# A nanobody against a Siphonobacter TonB-dependent receptor

The target is a TonB-dependent receptor from an unclassified Siphonobacter, possibly a single domain of it.

Target sequence: MTIEGQLVTRQNQPISDATILIQSGPGAFAEVAALTDANGKFSLSGLNQPGDYQVLVTTTVQQKSFTVHVPATSQTFVL

Starting nanobody, numbered sequentially along the chain: QVQLVESGGGLVQVGGSLRLSCVVSGSVSGIRIMGWYRQAPGKRREMVADIYTGGVTNYAGSVKGRFTISRDNAKKTSYLQMNNVKPEDTGVYYCRLIALRLYWGQGTQVTVSS

Every structure and binding effect described here is inferred by computation, and none has been observed in an experiment.

## CDR3 and the start of CDR2

Step 1 changes the binder's Ile98, in CDR3, to Tyr, and the variant comes out behind its parent, the starting design, in the prediction. Ile98 rests against Thr58 on a target strand. With tyrosine there is no reliable model of the complex, so the new contacts are unknown. A long, rigid ring may not fit where a compact branched side chain does.

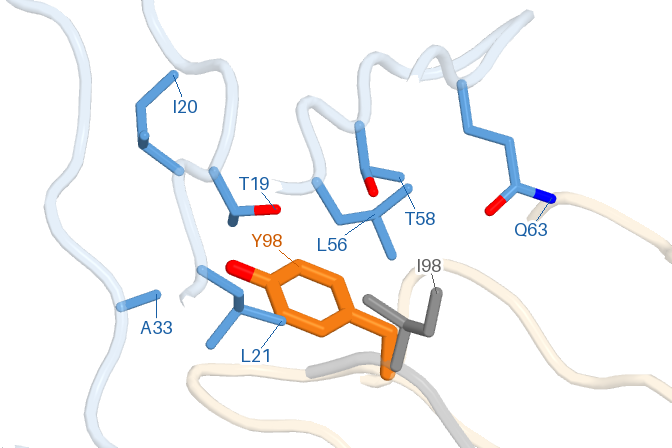
Ile98 to Tyr, overlaid on the parent's pose near target Thr19, Leu21 and Thr58, with the old side chain gray, the new one orange and target residues blue. Here and below, any dashes link polar atoms that lie close in one sampled model; the description keeps to bonds found in a majority of the models.

In step 2, Asp50 to Leu in CDR2 reduces predicted binding. The aspartate only grazes the target's Gln63, yet the leucine variant has no dependable placement. So faint a contact does not explain the loss, though the carboxylate may help organize the binder's own polar side chains.

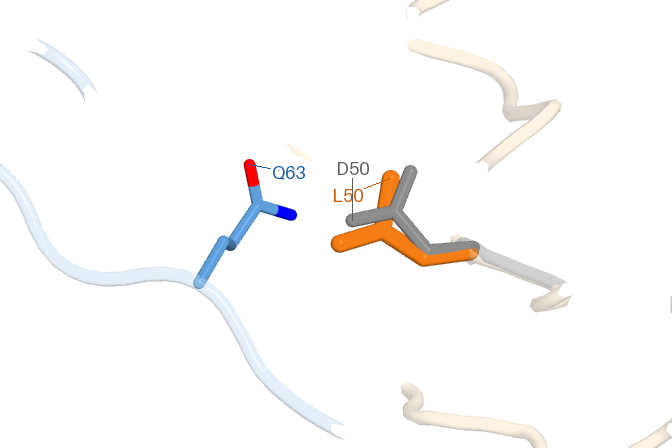
Asp50 to Leu, overlaid on the parent's pose beside target Gln63.

Step 3 makes the CDR3 substitution Arg101 to Gly, which scores below the parent. The arginine forms a salt bridge with Glu31 and lies against Val32, both in a target loop. Glycine has no side chain for either job, and the binding mode becomes uncertain. Lost charge, lost packing and a more flexible backbone could all contribute.

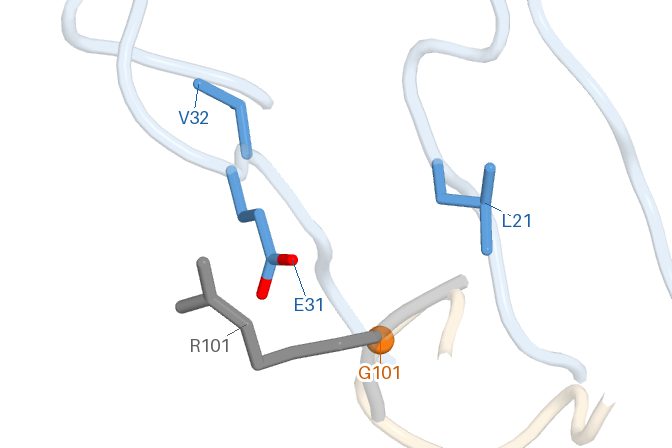
Arg101 to Gly, with target Leu21, Glu31 and Val32.

## The binder's Arg32 and neighboring loops

Step 4 combines Arg32 to Asn, Arg96 to Thr, Ala99 to Tyr and Arg101 to Gly, and it underperforms in silico. In the parent, Arg32 of CDR1 makes a salt bridge with the target's Asp17, hydrogen-bonds to that residue's backbone and leans on Thr19 and Thr58. In CDR3, Arg96 hydrogen-bonds to target Gln63, while Ala99 skims target Thr19, Leu21 and Ala33. The variant cannot be placed with confidence. Arg101 to Gly is already costly alone, so this says little about the other substitutions.

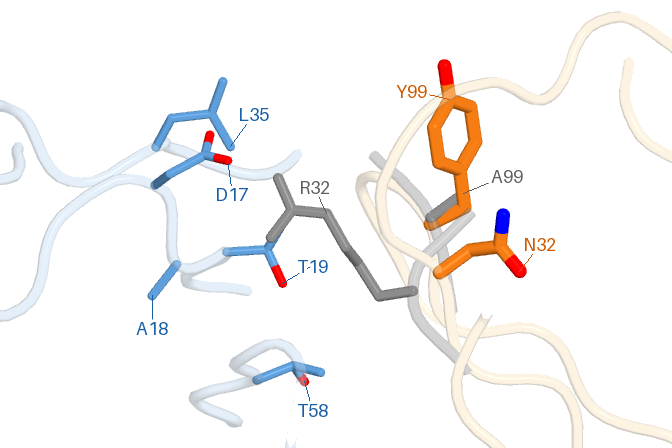
Arg32 to Asn and Ala99 to Tyr, overlaid on the parent's pose near target Asp17, Thr19 and Leu35.

With Arg32 to Asp alone, in step 5, the modelled interface deteriorates. A short, negative side chain replaces the long, positive one that paired with the target's Asp17, and no convincing complex emerges. Repulsion between the carboxylates is a plausible cause, along with lost reach toward target Thr19 and Thr58.

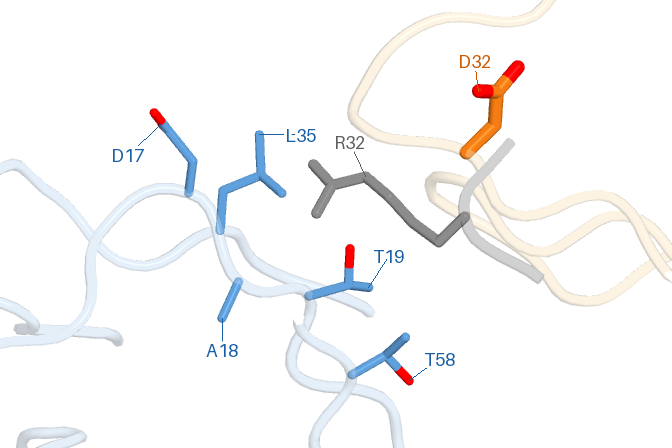
Arg32 to Asp, with target Asp17, Thr19 and Thr58.

Step 6 introduces Tyr52 to Asn, Val56 to Arg, Leu100 to Tyr and Leu102 to Pro, and predicted binding falls. The parent's Tyr52, in CDR2, covers the target loop at Thr60, Val61 and Gln62 and hydrogen-bonds to the backbone of Gln63. Binder Val56 meets target Val61. In CDR3, Leu100 makes a backbone hydrogen bond with target Ala33 and touches Leu35, while Leu102 brushes target Leu21 and Glu31. The variant's position is unresolved. Trading CDR2's ring and nonpolar valine for polar groups may hurt, but the CDR3 changes could equally be responsible.

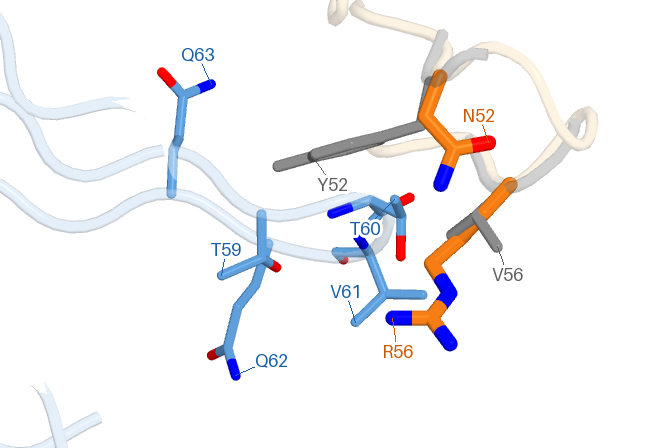
Tyr52 to Asn and Val56 to Arg, overlaid on the parent's pose along target Thr59 to Gln63.

Step 7 brings together Arg32 to Asn, Tyr52 to Phe, Ala99 to Ile and Leu100 to Phe, and the result scores below the parent. Asparagine cannot form the salt bridge to target Asp17, phenylalanine at 52 lacks the hydroxyl, and both CDR3 side chains grow. With no trustworthy structure, these effects cannot be separated, and the starting design remains the parent.

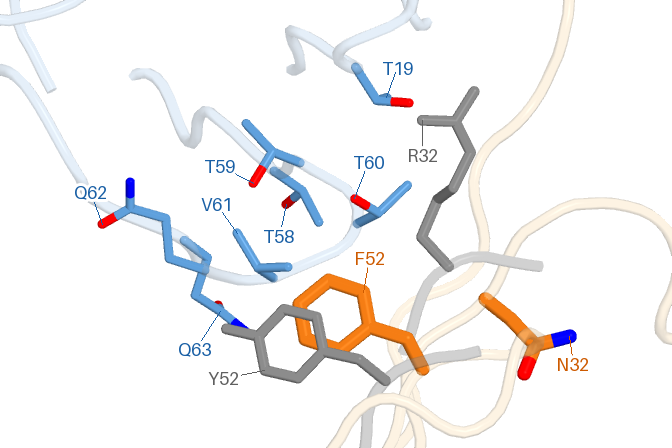
Tyr52 to Phe and Arg32 to Asn, with target Thr19 and Thr58 to Gln63.

## CDR1 along the target's strands

Step 8 changes Ile33 to Gln in CDR1, and the variant comes out far ahead in the prediction. Isoleucine sits against the target's Thr58 and Gln63 but offers them only a nonpolar surface. Glutamine hydrogen-bonds to Gln63, and elsewhere the binder's Leu102 settles against target Leu21. An amide can both donate and accept hydrogen bonds, which probably makes it a better partner for the target's glutamine. This variant becomes the parent.

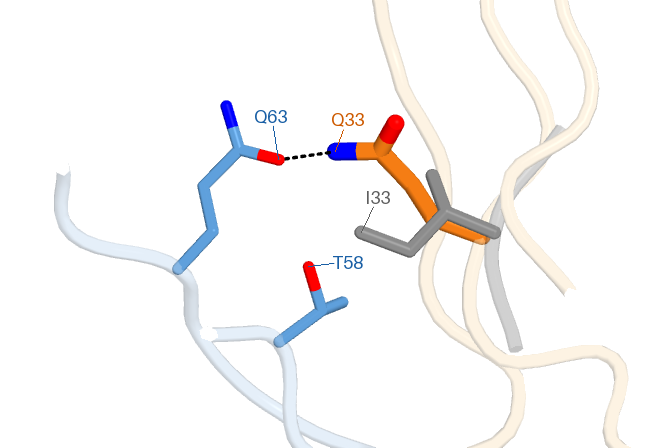
Ile33 to Gln, with target Thr58 and Gln63.

In step 9, Ile31 to Val, Arg32 to Gln, Tyr52 to Phe and Gly54 to Ala together reduce predicted binding sharply. Position 31 has no steady target contact before or after. Gln32 hydrogen-bonds to target Thr19 and to the backbones of Asp17 and Thr58, but the salt bridge is gone. Phe52 keeps the ring's packing without the hydrogen bond to target Gln63. Ala54 retains glycine's backbone bond to target Thr60 and also touches Val61.

Elsewhere, binder Thr53 gains contact with target Thr60, and Ala99 gains a backbone hydrogen bond to target Thr19. However, Leu100 loses its bond to target Ala33, and Arg101 leaves target Val32. New contacts evidently need not compensate for lost ones. The missing charge at 32 is a reasonable suspect, although this step does not isolate it.

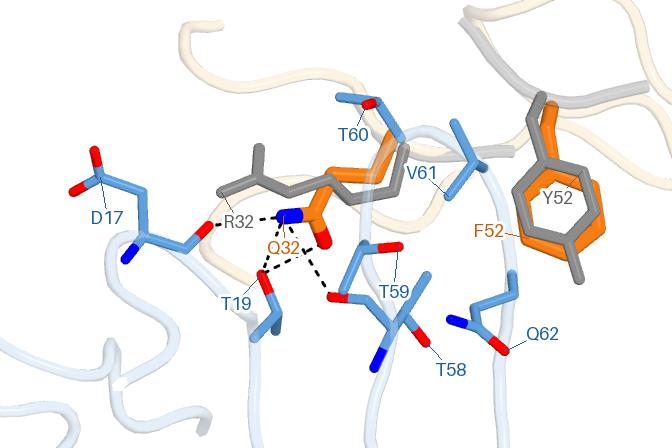
Arg32 to Gln and Tyr52 to Phe, with target Asp17, Thr19 and Thr58 to Gln62.

Step 10, Gly30 to Tyr, outperforms the parent in silico. The CDR1 glycine makes no lasting contact, whereas the tyrosine reaches the target's Leu35, a strand residue also touched by the binder's Leu100. Covering more of this hydrophobic side chain is the likely benefit. Tyr30 is carried forward alongside Gln33.

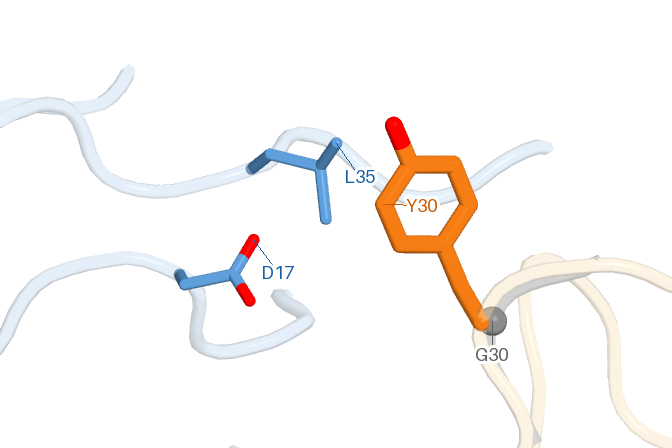
Gly30 to Tyr, with target Asp17 and Leu35.

## The target's Thr58 to Gln63 stretch

Step 11 makes Tyr52 to Arg, Thr53 to Ile, Ile98 to Val and Leu100 to Phe, and the modelled interface deteriorates badly. The broad ring lying over target Thr60 to Gln63 gives way to a flexible, charged chain, and the neighboring threonine, which just reaches target Thr60, becomes nonpolar. In CDR3, the side chain facing target Thr58 shrinks and the one facing Leu35 grows. No credible complex results, and no single substitution can be blamed.

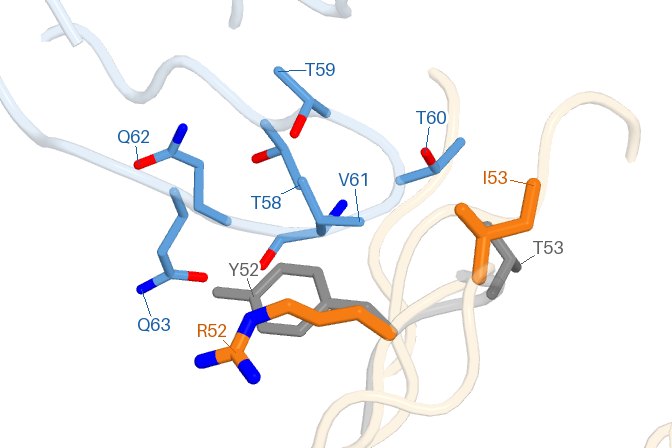
Tyr52 to Arg and Thr53 to Ile, overlaid on the parent's pose along target Thr58 to Gln63.

In step 12, Ile98 to Leu comes out behind in the prediction. Leucine keeps the contact with target Thr58 and adds one with Leu56, so the contacts alone do not explain the decline. Isoleucine branches closer to the backbone, and that shape may suit the site better than either leucine or the tyrosine of step 1.

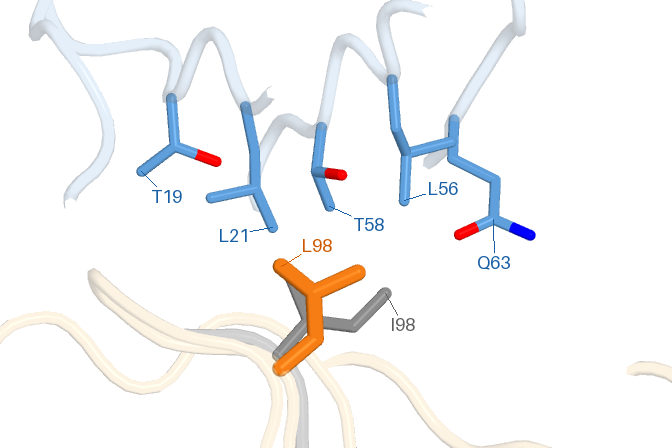
Ile98 to Leu, with target Leu21, Leu56 and Thr58.

Step 13 combines Met34 to Ile, Tyr52 to Phe, Thr53 to Ala and Val56 to Pro, and predicted binding is improved. Neither residue at 34, in CDR1, holds a steady target contact. Phe52 gives up the hydrogen bond to target Gln63 but still covers Thr60 to Gln63 and now meets Thr58 too. Ala53 sits against target Thr60 more firmly than threonine did, and Pro56 preserves the contact with target Val61.

A closer fit and a CDR2 stiffened by proline are possible reasons, but the credit belongs to the group. Phe52 also appears in the lower-scoring steps 7 and 9, so its own effect is unknown. All four substitutions enter the parent.

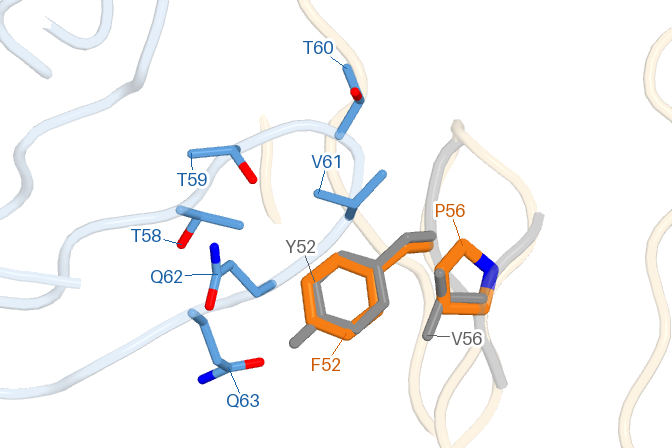
Tyr52 to Phe and Val56 to Pro, with target Thr58 to Gln63.

## The rim and center of the contact surface

With Ser29 to Glu, in step 14, predicted binding is essentially unchanged. Neither side chain at this CDR1 position engages the target steadily, so the added charge apparently has nothing there to attract or repel. The parent keeps its serine.

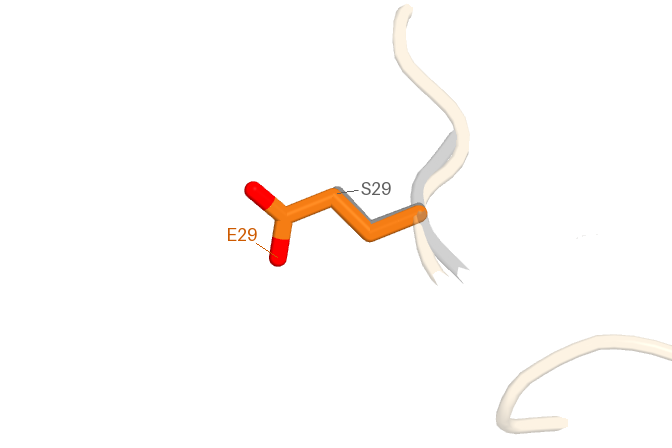
Ser29 to Glu, with no target residue close enough to be drawn.

Step 15 changes Arg32 to Lys, which scores far below the parent. The arginine binds both the side chain and the backbone of target Asp17 while lying across Thr19, Thr58 and Thr59. Lysine keeps the positive charge, yet its complex cannot be modelled reliably. Charge alone therefore seems insufficient: arginine's flat guanidinium group can donate hydrogen bonds across a wider span than lysine's amine. This reading also fits the aspartate, asparagine and glutamine variants, all of which lack that group.

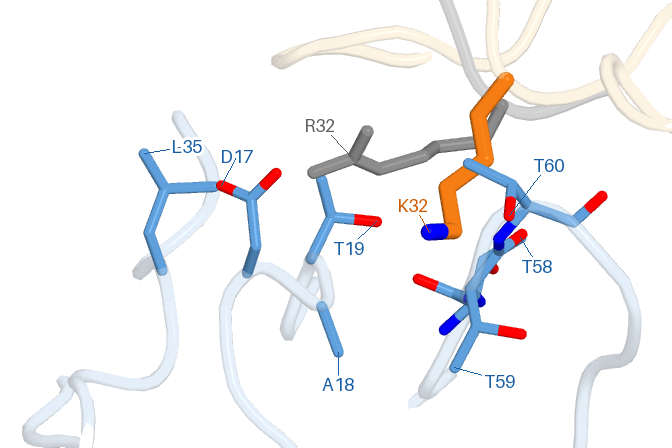
Arg32 to Lys, overlaid on the parent's pose near target Asp17, Thr19, Thr58 and Thr59.

Step 16 applies Phe52 to Tyr, Ala53 to Asp, Ile98 to Val and Leu100 to Pro, and it underperforms by a wide margin in silico. Tyr52 only grazes target Thr58 and Gln63, and Asp53 has no steady partner. Val98 leaves target Thr58 for faint contact with Thr19 and Leu21. Pro100 loses the hold on target Ala33 and Leu35, and binder Tyr30 also leaves Leu35.

Proline has no backbone NH to donate, which could disrupt the pairing with target Ala33, though the other substitutions confound that explanation. Tyr52 sits well in earlier parents, so its poor contact here probably reflects a shift of the whole binder.

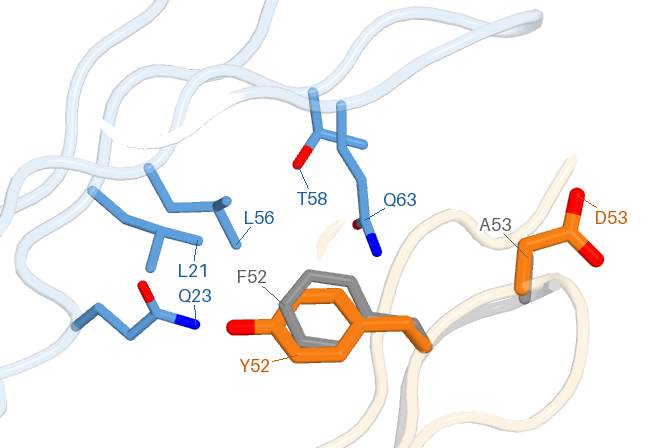
Phe52 to Tyr and Ala53 to Asp, with the parent overlaid on the new pose near target Leu56, Thr58 and Gln63.

In step 17, Gly54 to Ala scores about level with the parent. The backbone hydrogen bond to target Thr60 survives, the alanine adds packing against that threonine, and binder Ala53 gains its own backbone bond to it. These additions bring no clear predicted gain, so Gly54 stays. The tolerance does suggest that Ala54 was not the main problem in step 9, although the parent differs.

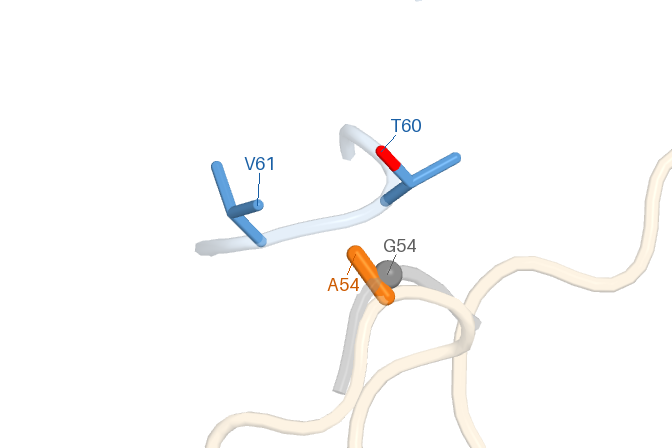
Gly54 to Ala, with target Thr60 and Val61.

Step 18 combines Ala53 to Gln, Ile98 to Leu, Ala99 to Tyr and Arg101 to Tyr, and predicted binding drops steeply. Larger side chains replace the alanines beside target Thr60 and Thr19, and tyrosine at 101 cannot form the salt bridge to target Glu31. Leu98 is already unfavorable alone in step 12. The variant has no well-defined placement, so each substitution's share is unknown.

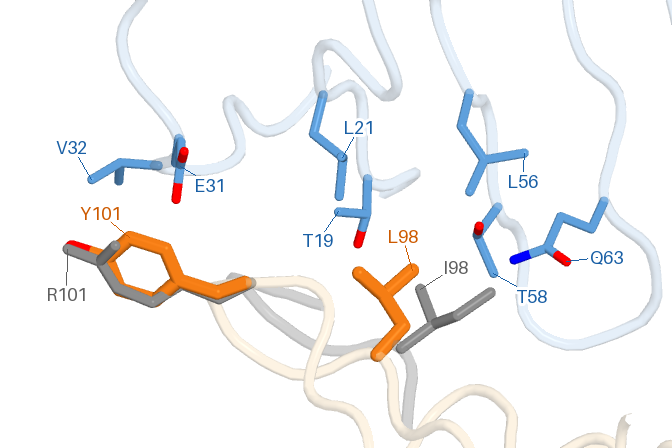
Ile98 to Leu and Arg101 to Tyr, with target Leu21, Glu31, Val32 and Thr58.

## What this target wants from a binder

The best design overall comes from step 13. It carries Gly30 to Tyr, Ile33 to Gln, Met34 to Ile, Tyr52 to Phe, Thr53 to Ala and Val56 to Pro. It comes out far ahead of the starting design in the prediction, with a confidently modelled interface.

Final sequence: QVQLVESGGGLVQVGGSLRLSCVVSGSVSYIRQIGWYRQAPGKRREMVADIFAGGPTNYAGSVKGRFTISRDNAKKTSYLQMNNVKPEDTGVYYCRLIALRLYWGQGTQVTVSS

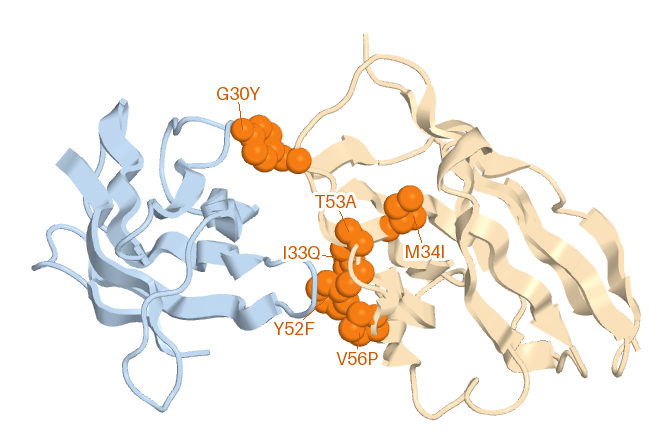
The whole final complex, with the target pale blue, the binder pale orange and the side chains that differ from the start as orange spheres.

In CDR1, the predictions favor arginine specifically at 32, paired with the target's Asp17. They also favor glutamine at 33 to hydrogen-bond with target Gln63, the largest gain from a single substitution, and tyrosine at 30 to cover target Leu35.

In CDR2, they favor an aromatic ring at 52 across the target's Thr58 to Gln63 stretch, with a small residue at 54 whose backbone bonds to target Thr60. Phe52, Ala53 and Pro56 are supported as a set, together with Ile34 in CDR1.

In CDR3, the favored arrangement has Ile98 against target Thr58 and Arg101 paired with target Glu31. Leu100 meets target Ala33 and Leu35, and Leu102 meets target Leu21, though neither binder leucine is tested alone.

The predictions argue against replacing Arg32, even with lysine, and against glycine at 101, leucine or tyrosine at 98, and leucine in place of Asp50. Larger residues at 99 and replacements at 100 appear only in unfavorable combinations, so the case against them is weaker.